# Editing an antibody Fv against proteic killer suppression protein

Target, proteic killer suppression protein from Pseudomonadota: MIVSFRHKGLEILYRTGSARGVQAAHASKLNRILAALDAAATATELNQPGYKLHPLKGGLRGHWSVWVSGNWRVTFRFVGADVELVDYQHYH

Starting Fv (heavy chain H: and light chain L:, each numbered sequentially; target residues take no prefix): VH: QVQLVQSGAEVKKPGASVKVSCKASGYTFDILHIHWVRQAPGQRLEWMGWINTLFGVTKYSQKFQGRVTITRDTSASTAYMELSSLRSEDTAVYYCAGTGYNRELGRALGYWGQGTLVTVSS VL: DIQMTQSPSTLSASVGDRVTITCRASQSISSRLAWYQQKPGKAPKLLIYDASSLQSGVPSRFSGSGSGTEFTLTISSLQPDDFATYYCQQVRSSPHTFGQGTKVEIK

Here is the predicted structure of the unmutated complex.
């Protein structure tokens, strides 16, 4: 279950359905990622075609990434069955 | 508005299987999570399992593991619950329920089907 | 599995009474608890989610409180429409277990 966010626009989408803080073209896939994270017990449940699940290194060690579109990702960390620090970010 | 409409009542003999359908409307099915809950006459609500309709990932109560199968057909916006090796104590009303789009509800079940009575008798 | 224990199992009350139903979890569920109302022959209806948040369309005489292992549903002034069976459900971890129910009857 998702318990915290780093990205305020994504948190607004999660709590209210408003896409005002995210790219409109991403809103459908972001909603699907959020629904999956909220129900998931482990990160591997997001290992699906088109999601490009992979673990992160360095400062985000222990976090995972899933692909949204282009250079955009959703990143997160599992603690038990909870999902923390959900973020929506652009990579170079 | 989300609506969950279930298939009709069924009468089965011991040892048979039953498959109950749950058709969702009002929202995109691929972001609904469908739970199955049963209630024997005069008894408590009993959680059986659920499916993530986007990925088809399921979780079952250990009590029903090996006898219950939850599936979905995204093109028909329908979830299914199949219970095998039926016994008389499986006589119950079977509900499908969902959280819908509103993630403010957490995992609480805001939407319920009308229920499907399954009677197991010889 | 997290076990949910409701008390009382049956409660007799009059219209206008303050009604309190308790629910205890066998281990901490944080605030991950829902309350439902069920009338005979009907599907359950969600009243309270996240322990204390009122579902849309539910009268304000219903309230929920608690966290951790102890939770309370309160009806501040019982109405004729409130005679029903009430269930708590933990939604912290699978299986999402229900309490055994509390039947609220006319005294």
């Amino acid at each position: 279950m998702i318990v915290s966010f780093r990205h305020k626009g994504l948190e607004i989408l999660y709590r209210t359905g408003s896409a005002r803080g995210v790219q409109a073209a991403h809103a459908s896939k972001l909603n699907r990622i959020l629904a999956a994270l909220d129900a998931a017990a482990t990160a591997t449940e997001l290992n699906q075609p088109g999601y490009k699940l992979h673990p992160l290194k360095g400062g985000l060690r222990g976090h995972w990434s899933v692909w949204v579109s282009g250079n955009w990702r959703v990143t997160f960390r599992f603690v038990g069955a909870d999902v923390e620090l959900v973020d929506y970010q652009h990579y170079h | 508005q989300v609506q969950l409409v279930q298939s009709g009542a069924e009468v089965k003999k011991p040892g048979a299987s039953v498959k109950v359908s749950c058709k969702a409307s009002g929202y995109t099915f691929d972001i609904l999570h469908i739970h199955w809950v049963r209630q024997a006459p005069g008894q408590r609500l009993e959680w059986m399992g659920w499916i993530n309709t986007l990925f088809g990932v399921t979780k079952y109560s250990q009590k029903f593991q090996g006898r219950v199968t939850i599936t979905r057909d995204t093109s028909a916006s329908t979830a299914y619950m199949e219970l095998s090796s039926l016994r008389s104590e499986d006589t119950a009303v079977y509900y499908c329920a969902g959280t819908g789009y509103n993630r403010e509800l957490g995992r609480a079940l805001g939407y319920w089907g009308q229920g499907t009575l399954v009677t197991v008798s010889s | 599995d997290i076990q949910m224990t409701q008390s009382p199992s049956t409660l007799s009350a009059s219209v206008g009474d303050r009604v309190t139903i308790t629910c205890r979890a066998s281990q901490s569920i944080s605030s991950r608890l829902a309350w439902y109302q069920q009338k005979p022959g009907k599907a359950p209806k969600l009243l309270i989610y996240d322990a204390s948040s009122l579902q849309s369309g539910v009268p304000s005489r219903f309230s929920g409180s608690g966290s951790g292992t102890e939770f309370t549903l309160t009806i501040s002034s019982l109405q004729p429409d409130d005679f029903a069976t009430y269930y708590c459900q933990q939604v912290r971890s699978s299986p999402h277990t229900f309490g055994q129910g509390t039947k609220v009857e006319i005294k």

All structures and outcomes here are computed predictions, and none has been tested by experiment.

## H:T28V/H:I31Y

This pair of CDR-H1 edits makes the design less likely to bind, by the model. In the starting design, our first template, H:Ile31 rests against the target's Arg32, which H:Thr28 only grazes. Tyrosine may be too bulky there, but the variant has no reliable pose to confirm it.

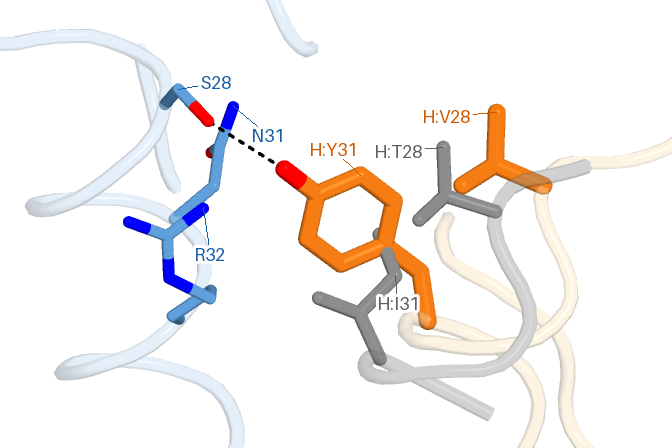
H:T28V/H:I31Y near target Ser28, Asn31 and Arg32, with old side chains gray, new ones orange and target residues blue. In every panel, a dashed line is a polar contact in that particular model; the description keeps to bonds found in a majority of the models.

## H:R103L/L:R32Y

Predicted binding becomes less likely with these edits. In the template, H:Arg103 of CDR-H3 lies against Tyr14 and hydrogen-bonds to Asn31, while L:Arg32 of CDR-L1 leans on Met1. Two long, charged side chains go at once, and the model cannot place the result confidently.

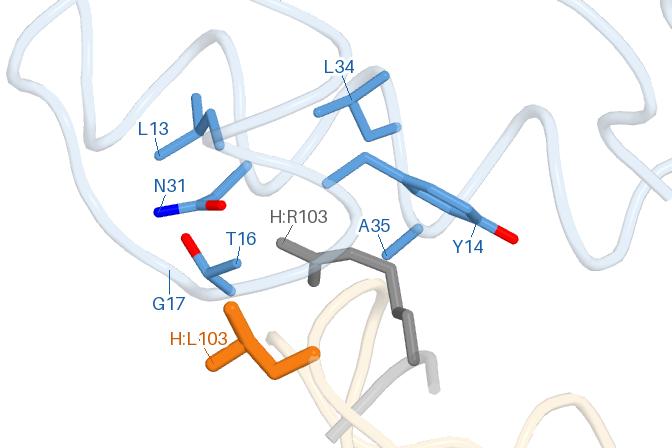
H:R103L, laid onto the template's pose, near Tyr14, Asn31 and Leu34.

## H:K59I/H:R103G

The model rates this variant less likely to bind. H:Lys59 of CDR-H2 forms a salt bridge with Glu45 and a hydrogen bond to the Ala39 backbone, and isoleucine can supply neither. Glycine also removes the side chain that meets Tyr14 and Asn31. Either loss could explain the uncertain pose.

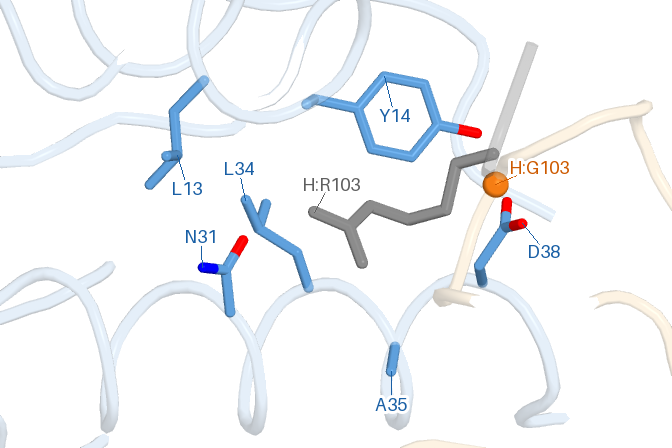
H:R103G, laid onto the template's pose, near Tyr14, Asn31 and Ala35.

## H:D30Q/H:I31W

Binding is less likely here too, by the model. Both original residues touch the target's Arg32, H:Asp30 through a salt bridge. Glutamine drops the negative charge and tryptophan adds a large ring next door, but with no dependable pose their effects remain guesses.

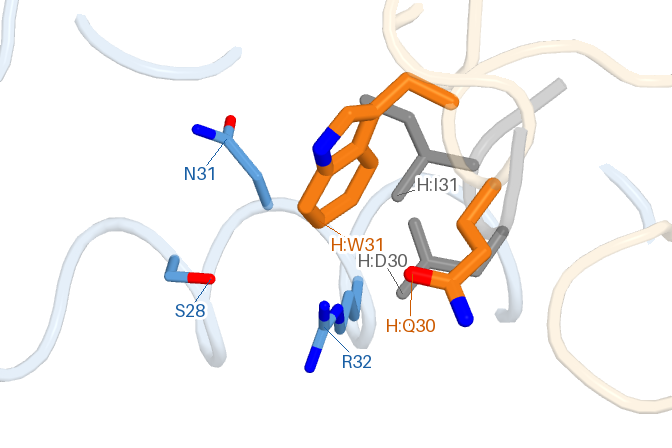
H:D30Q/H:I31W, laid onto the template's pose, near Ser28, Asn31 and Arg32.

## H:R103L/L:R32F

With phenylalanine as the light-chain replacement, the design is again predicted less likely to bind, and its placement is unresolved. The same contacts with Tyr14, Asn31 and Met1 are at stake. Phenylalanine lacks tyrosine's hydroxyl, so that group alone probably does not explain the earlier result.

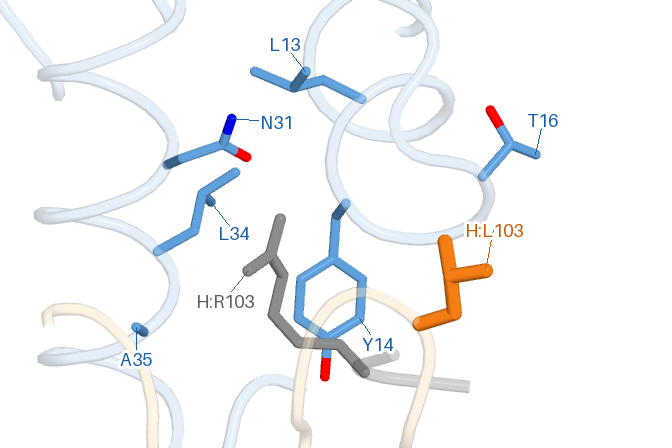
H:R103L, laid onto the template's pose, near Leu13, Tyr14 and Asn31.

## H:D30W/L:R32H

These edits lower the modelled chance of binding. Tryptophan cannot keep the H:Asp30 salt bridge with the target's Arg32, and histidine has less reach than L:Arg32 toward Met1. No trustworthy pose emerges to show which matters more.

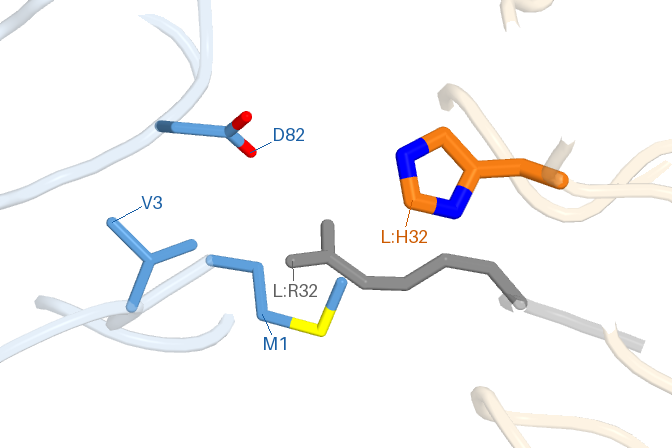
L:R32H near Met1, Val3 and Asp82.

## H:D30M

This single edit leaves the design less likely to bind, by the model, and without a settled pose. Methionine could in principle pack against Arg32 as H:Asp30 does, but it is uncharged. The inference is that an acidic side chain suits this spot near the target's arginine.

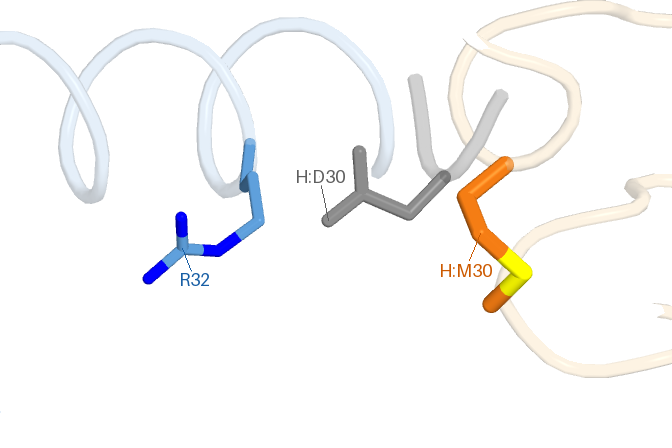
H:D30M beside the target's Arg32.

## H:R103L/H:G106D

The model judges this CDR-H3 pair less likely to bind and finds no firm pose. Besides replacing the arginine that meets Tyr14 and Asn31, it puts aspartate where H:Gly106 skims Asp38. Like charges may repel, though H:R103L is never tested alone, so the cause stays open.

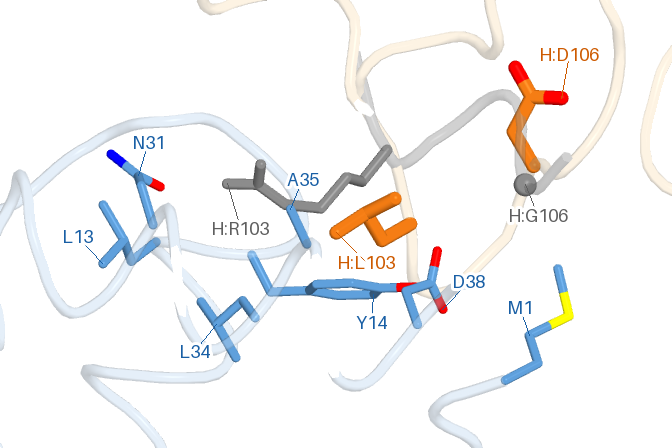
H:R103L/H:G106D, laid onto the template's pose, near Tyr14, Asn31 and Asp38.

## H:H33L/H:V57S

The predicted likelihood of binding falls. H:His33 of CDR-H1 sits against Ala35 and Ala39 and hydrogen-bonds to the Ala35 backbone, a bond leucine's side chain cannot make. H:Val57 of CDR-H2 only just reaches Glu45 and Gln48, and serine is smaller still. The pose is too uncertain to separate these effects.

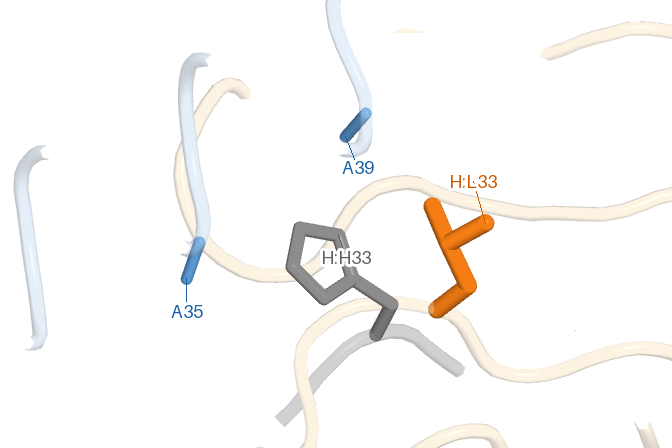
H:H33L near Ala35 and Ala39.

## H:N52D/H:V57S

By the model, this CDR-H2 variant is less likely to bind, and it lacks a convincing pose. H:Asn52 merely brushes Ala36, as H:Val57 does Glu45 and Gln48, so lost contacts explain little. A new charge beside a nonpolar alanine may be costly, as may shrinking the valine.

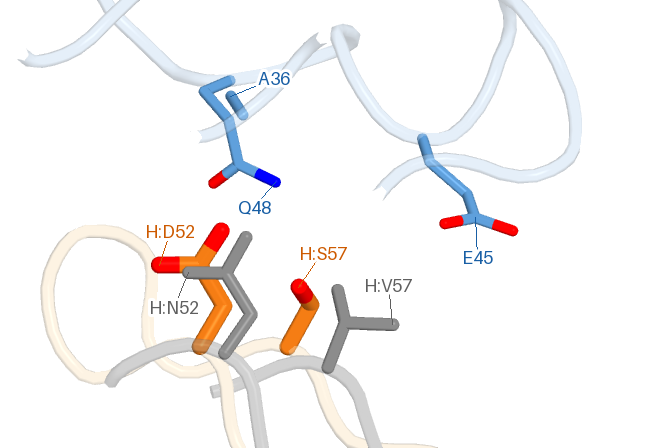
H:N52D/H:V57S near Ala36, Glu45 and Gln48.

## H:V57L

Leucine makes the design more likely to bind, by the model. Where valine hardly reaches Glu45 and Gln48, H:Leu57 packs against Glu45. Glutamate has a nonpolar stem, and the extra carbon plausibly closes the gap to it. Elsewhere, H:Ile31 gains contact with Ala35 and H:Arg103 loses its hydrogen bond to Asn31, so that bond appears dispensable. This variant becomes the template.

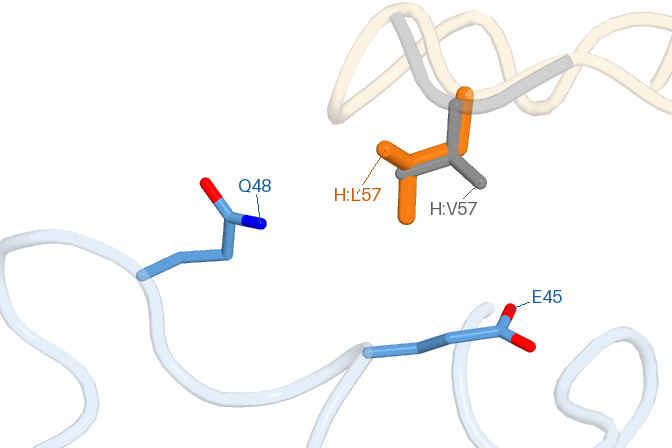
H:V57L near Glu45 and Gln48.

## H:L57R

Arginine here is far less likely to bind, according to the model. A positive charge beside Glu45 looks attractive, but leucine's packing gives way to a complex that cannot be placed with confidence. H:Lys59 already pairs with Glu45, so a second long cation may crowd the site.

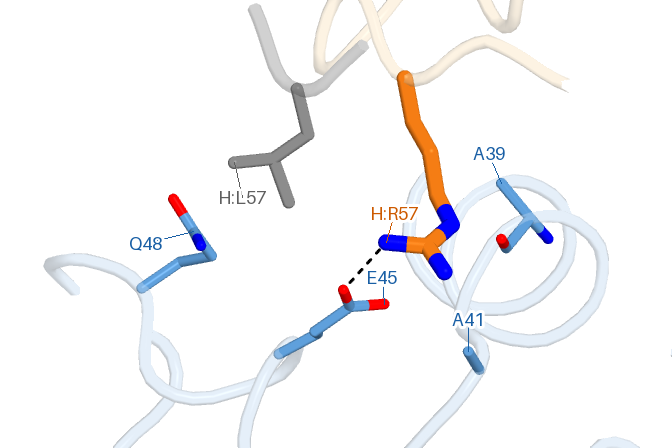
H:L57R near Ala39, Ala41, Glu45 and Gln48.

## H:N52S/H:L57F

This combination comes out less likely to bind in the prediction, with no reliable pose. Serine shortens a residue that lightly touches Ala36 and Ala39, and phenylalanine replaces the leucine on Glu45. A rigid ring may fit less well, though the serine could equally be responsible.

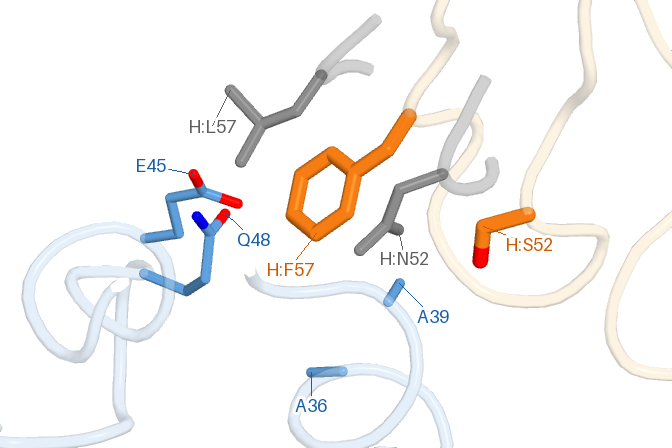
H:N52S/H:L57F near Ala36, Ala39, Glu45 and Gln48.

## H:L54Y

The modelled chance of binding drops sharply. H:Leu54 of CDR-H2 lies against the target's Arg32, and with tyrosine the model no longer settles on a pose. Aromatic rings often stack well on arginine, so the result suggests that this position lacks the room or geometry for tyrosine.

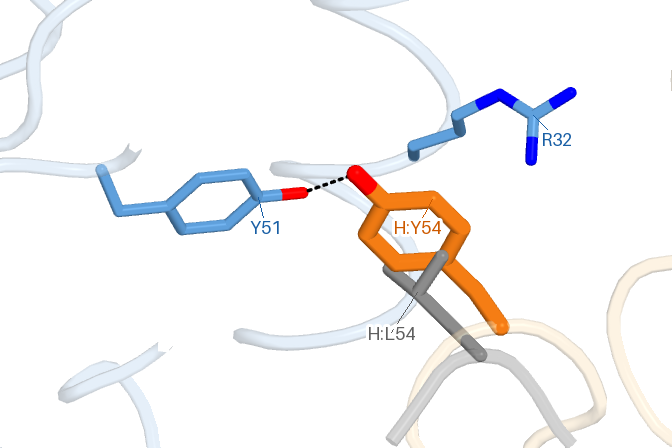
H:L54Y near Arg32 and Tyr51.

## H:I31L/H:Y101I

Together these edits make the design far more likely to bind, by the model. H:Tyr101 of CDR-H3 has no consistent target contact, whereas H:Ile101 packs on Ala35. H:Leu31 keeps isoleucine's contacts with Asn31 and Arg32 but gives up Ala35, and H:Asp30 stops packing on Arg32 while keeping its salt bridge. Compact aliphatic side chains seem to suit this helix, although neither edit can be credited alone. Both enter the template.

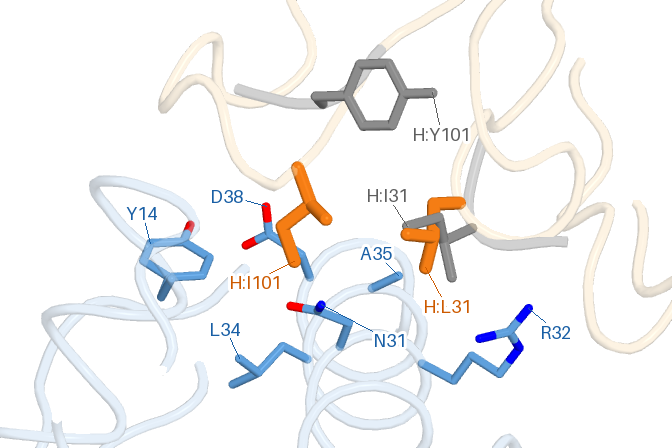
H:I31L/H:Y101I near Tyr14, Asn31, Arg32, Leu34 and Ala35.

## H:D30E/H:E104G

The model finds this variant more likely to bind. H:Glu30 stays acidic but only grazes Arg32 and Ala35, so the salt bridge is apparently not essential. In CDR-H3, the packing of H:Glu104 on Arg15 gives way to a backbone-to-backbone hydrogen bond between H:Gly104 and Arg15. H:Asn102 also gains a hydrogen bond to the Leu13 backbone and contact with Gly17. Glycine may let the loop settle closer, though its effect is not isolated. The template takes both edits.

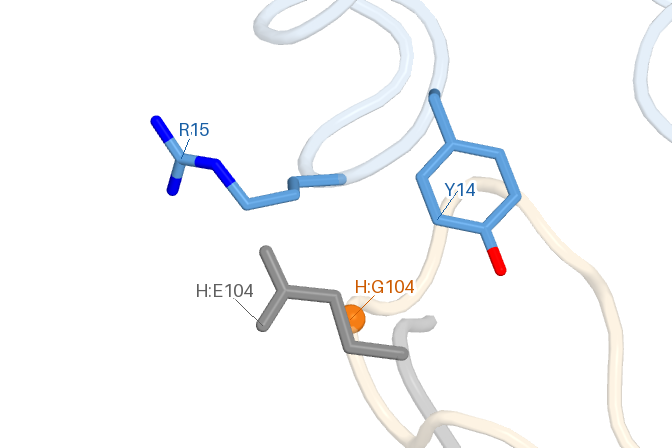
H:E104G near Tyr14 and Arg15.

## H:H33Q/H:N52L

By the model, this variant is about as likely to bind as the template. H:Gln33 loses histidine's hydrogen bond to Ala35 and its packing on Ala35 and Ala39, only skimming Asp38 and Ala39. H:Leu52 extends asparagine's contact with Ala39 to Ala35 and Ala36. Gain and loss may cancel on this alanine patch, and neither edit is carried forward.

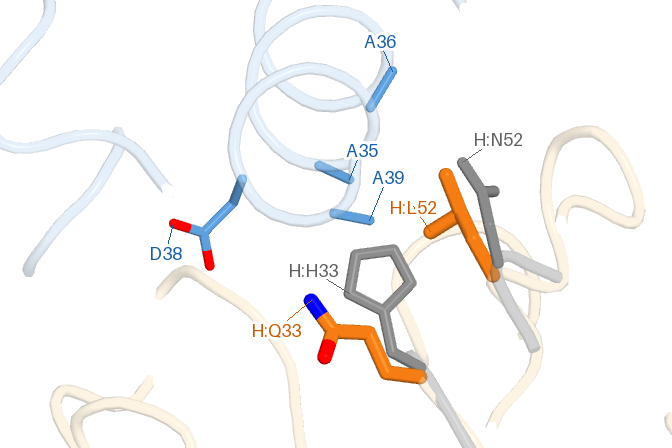
H:H33Q/H:N52L near Ala35, Ala36, Asp38 and Ala39.

## The final design

The best design carries H:D30E/H:I31L/H:V57L/H:Y101I/H:E104G. Its interface is predicted with confidence, and by the model it is far more likely to bind than the starting Fv.

Final sequence: VH: QVQLVQSGAEVKKPGASVKVSCKASGYTFELLHIHWVRQAPGQRLEWMGWINTLFGLTKYSQKFQGRVTITRDTSASTAYMELSSLRSEDTAVYYCAGTGINRGLGRALGYWGQGTLVTVSS VL: DIQMTQSPSTLSASVGDRVTITCRASQSISSRLAWYQQKPGKAPKLLIYDASSLQSGVPSRFSGSGSGTEFTLTISSLQPDDFATYYCQQVRSSPHTFGQGTKVEIK

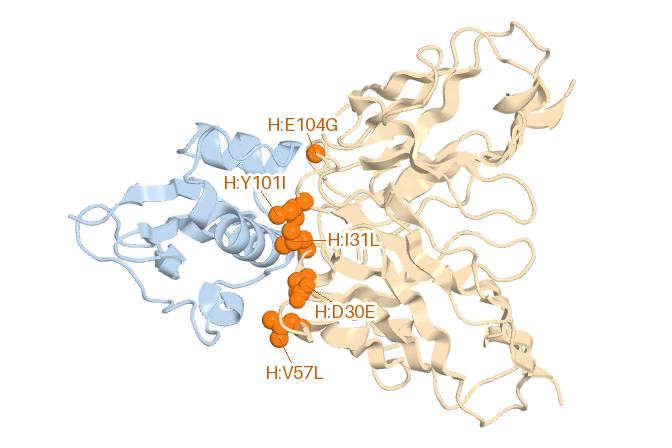
The whole final complex, with the target pale blue, the binder pale orange and side chains that differ from the start as orange spheres.

## What this target wants

The predictions favor compact nonpolar side chains along the target helix that carries Asn31 to Ala39. H:Leu31 meets Asn31 and Arg32, H:Leu54 meets Arg32, and H:Ile101 lies against Tyr14, Asn31, Leu34 and Ala35. H:His33 hydrogen-bonds to the Ala35 backbone and joins H:Trp50 and H:Asn52 in covering Ala39, while aromatic H:Phe55 spans Ala36, Gln48 and Tyr51.

At Glu45, the model favors leucine at H:57 for packing alongside the H:Lys59 salt bridge. From Leu13 to Gly17, it favors hydrogen bonds to the target backbone, made by H:Asn102 and H:Gly104. Arginines complete the predicted interface: H:Arg107 meets Met1 and the Asp38 backbone, L:Arg32 rests on Met1, and L:Arg92 pairs with Asp82.

The clearest things to avoid, each predicted from a single edit, are arginine at H:57, tyrosine at H:54 and methionine at H:30, where an acidic residue seems preferable. Large rings at H:31, serine or phenylalanine at H:57, and replacements of H:Lys59, H:Arg103 or L:Arg32 also look unfavorable, but that evidence comes only from paired edits.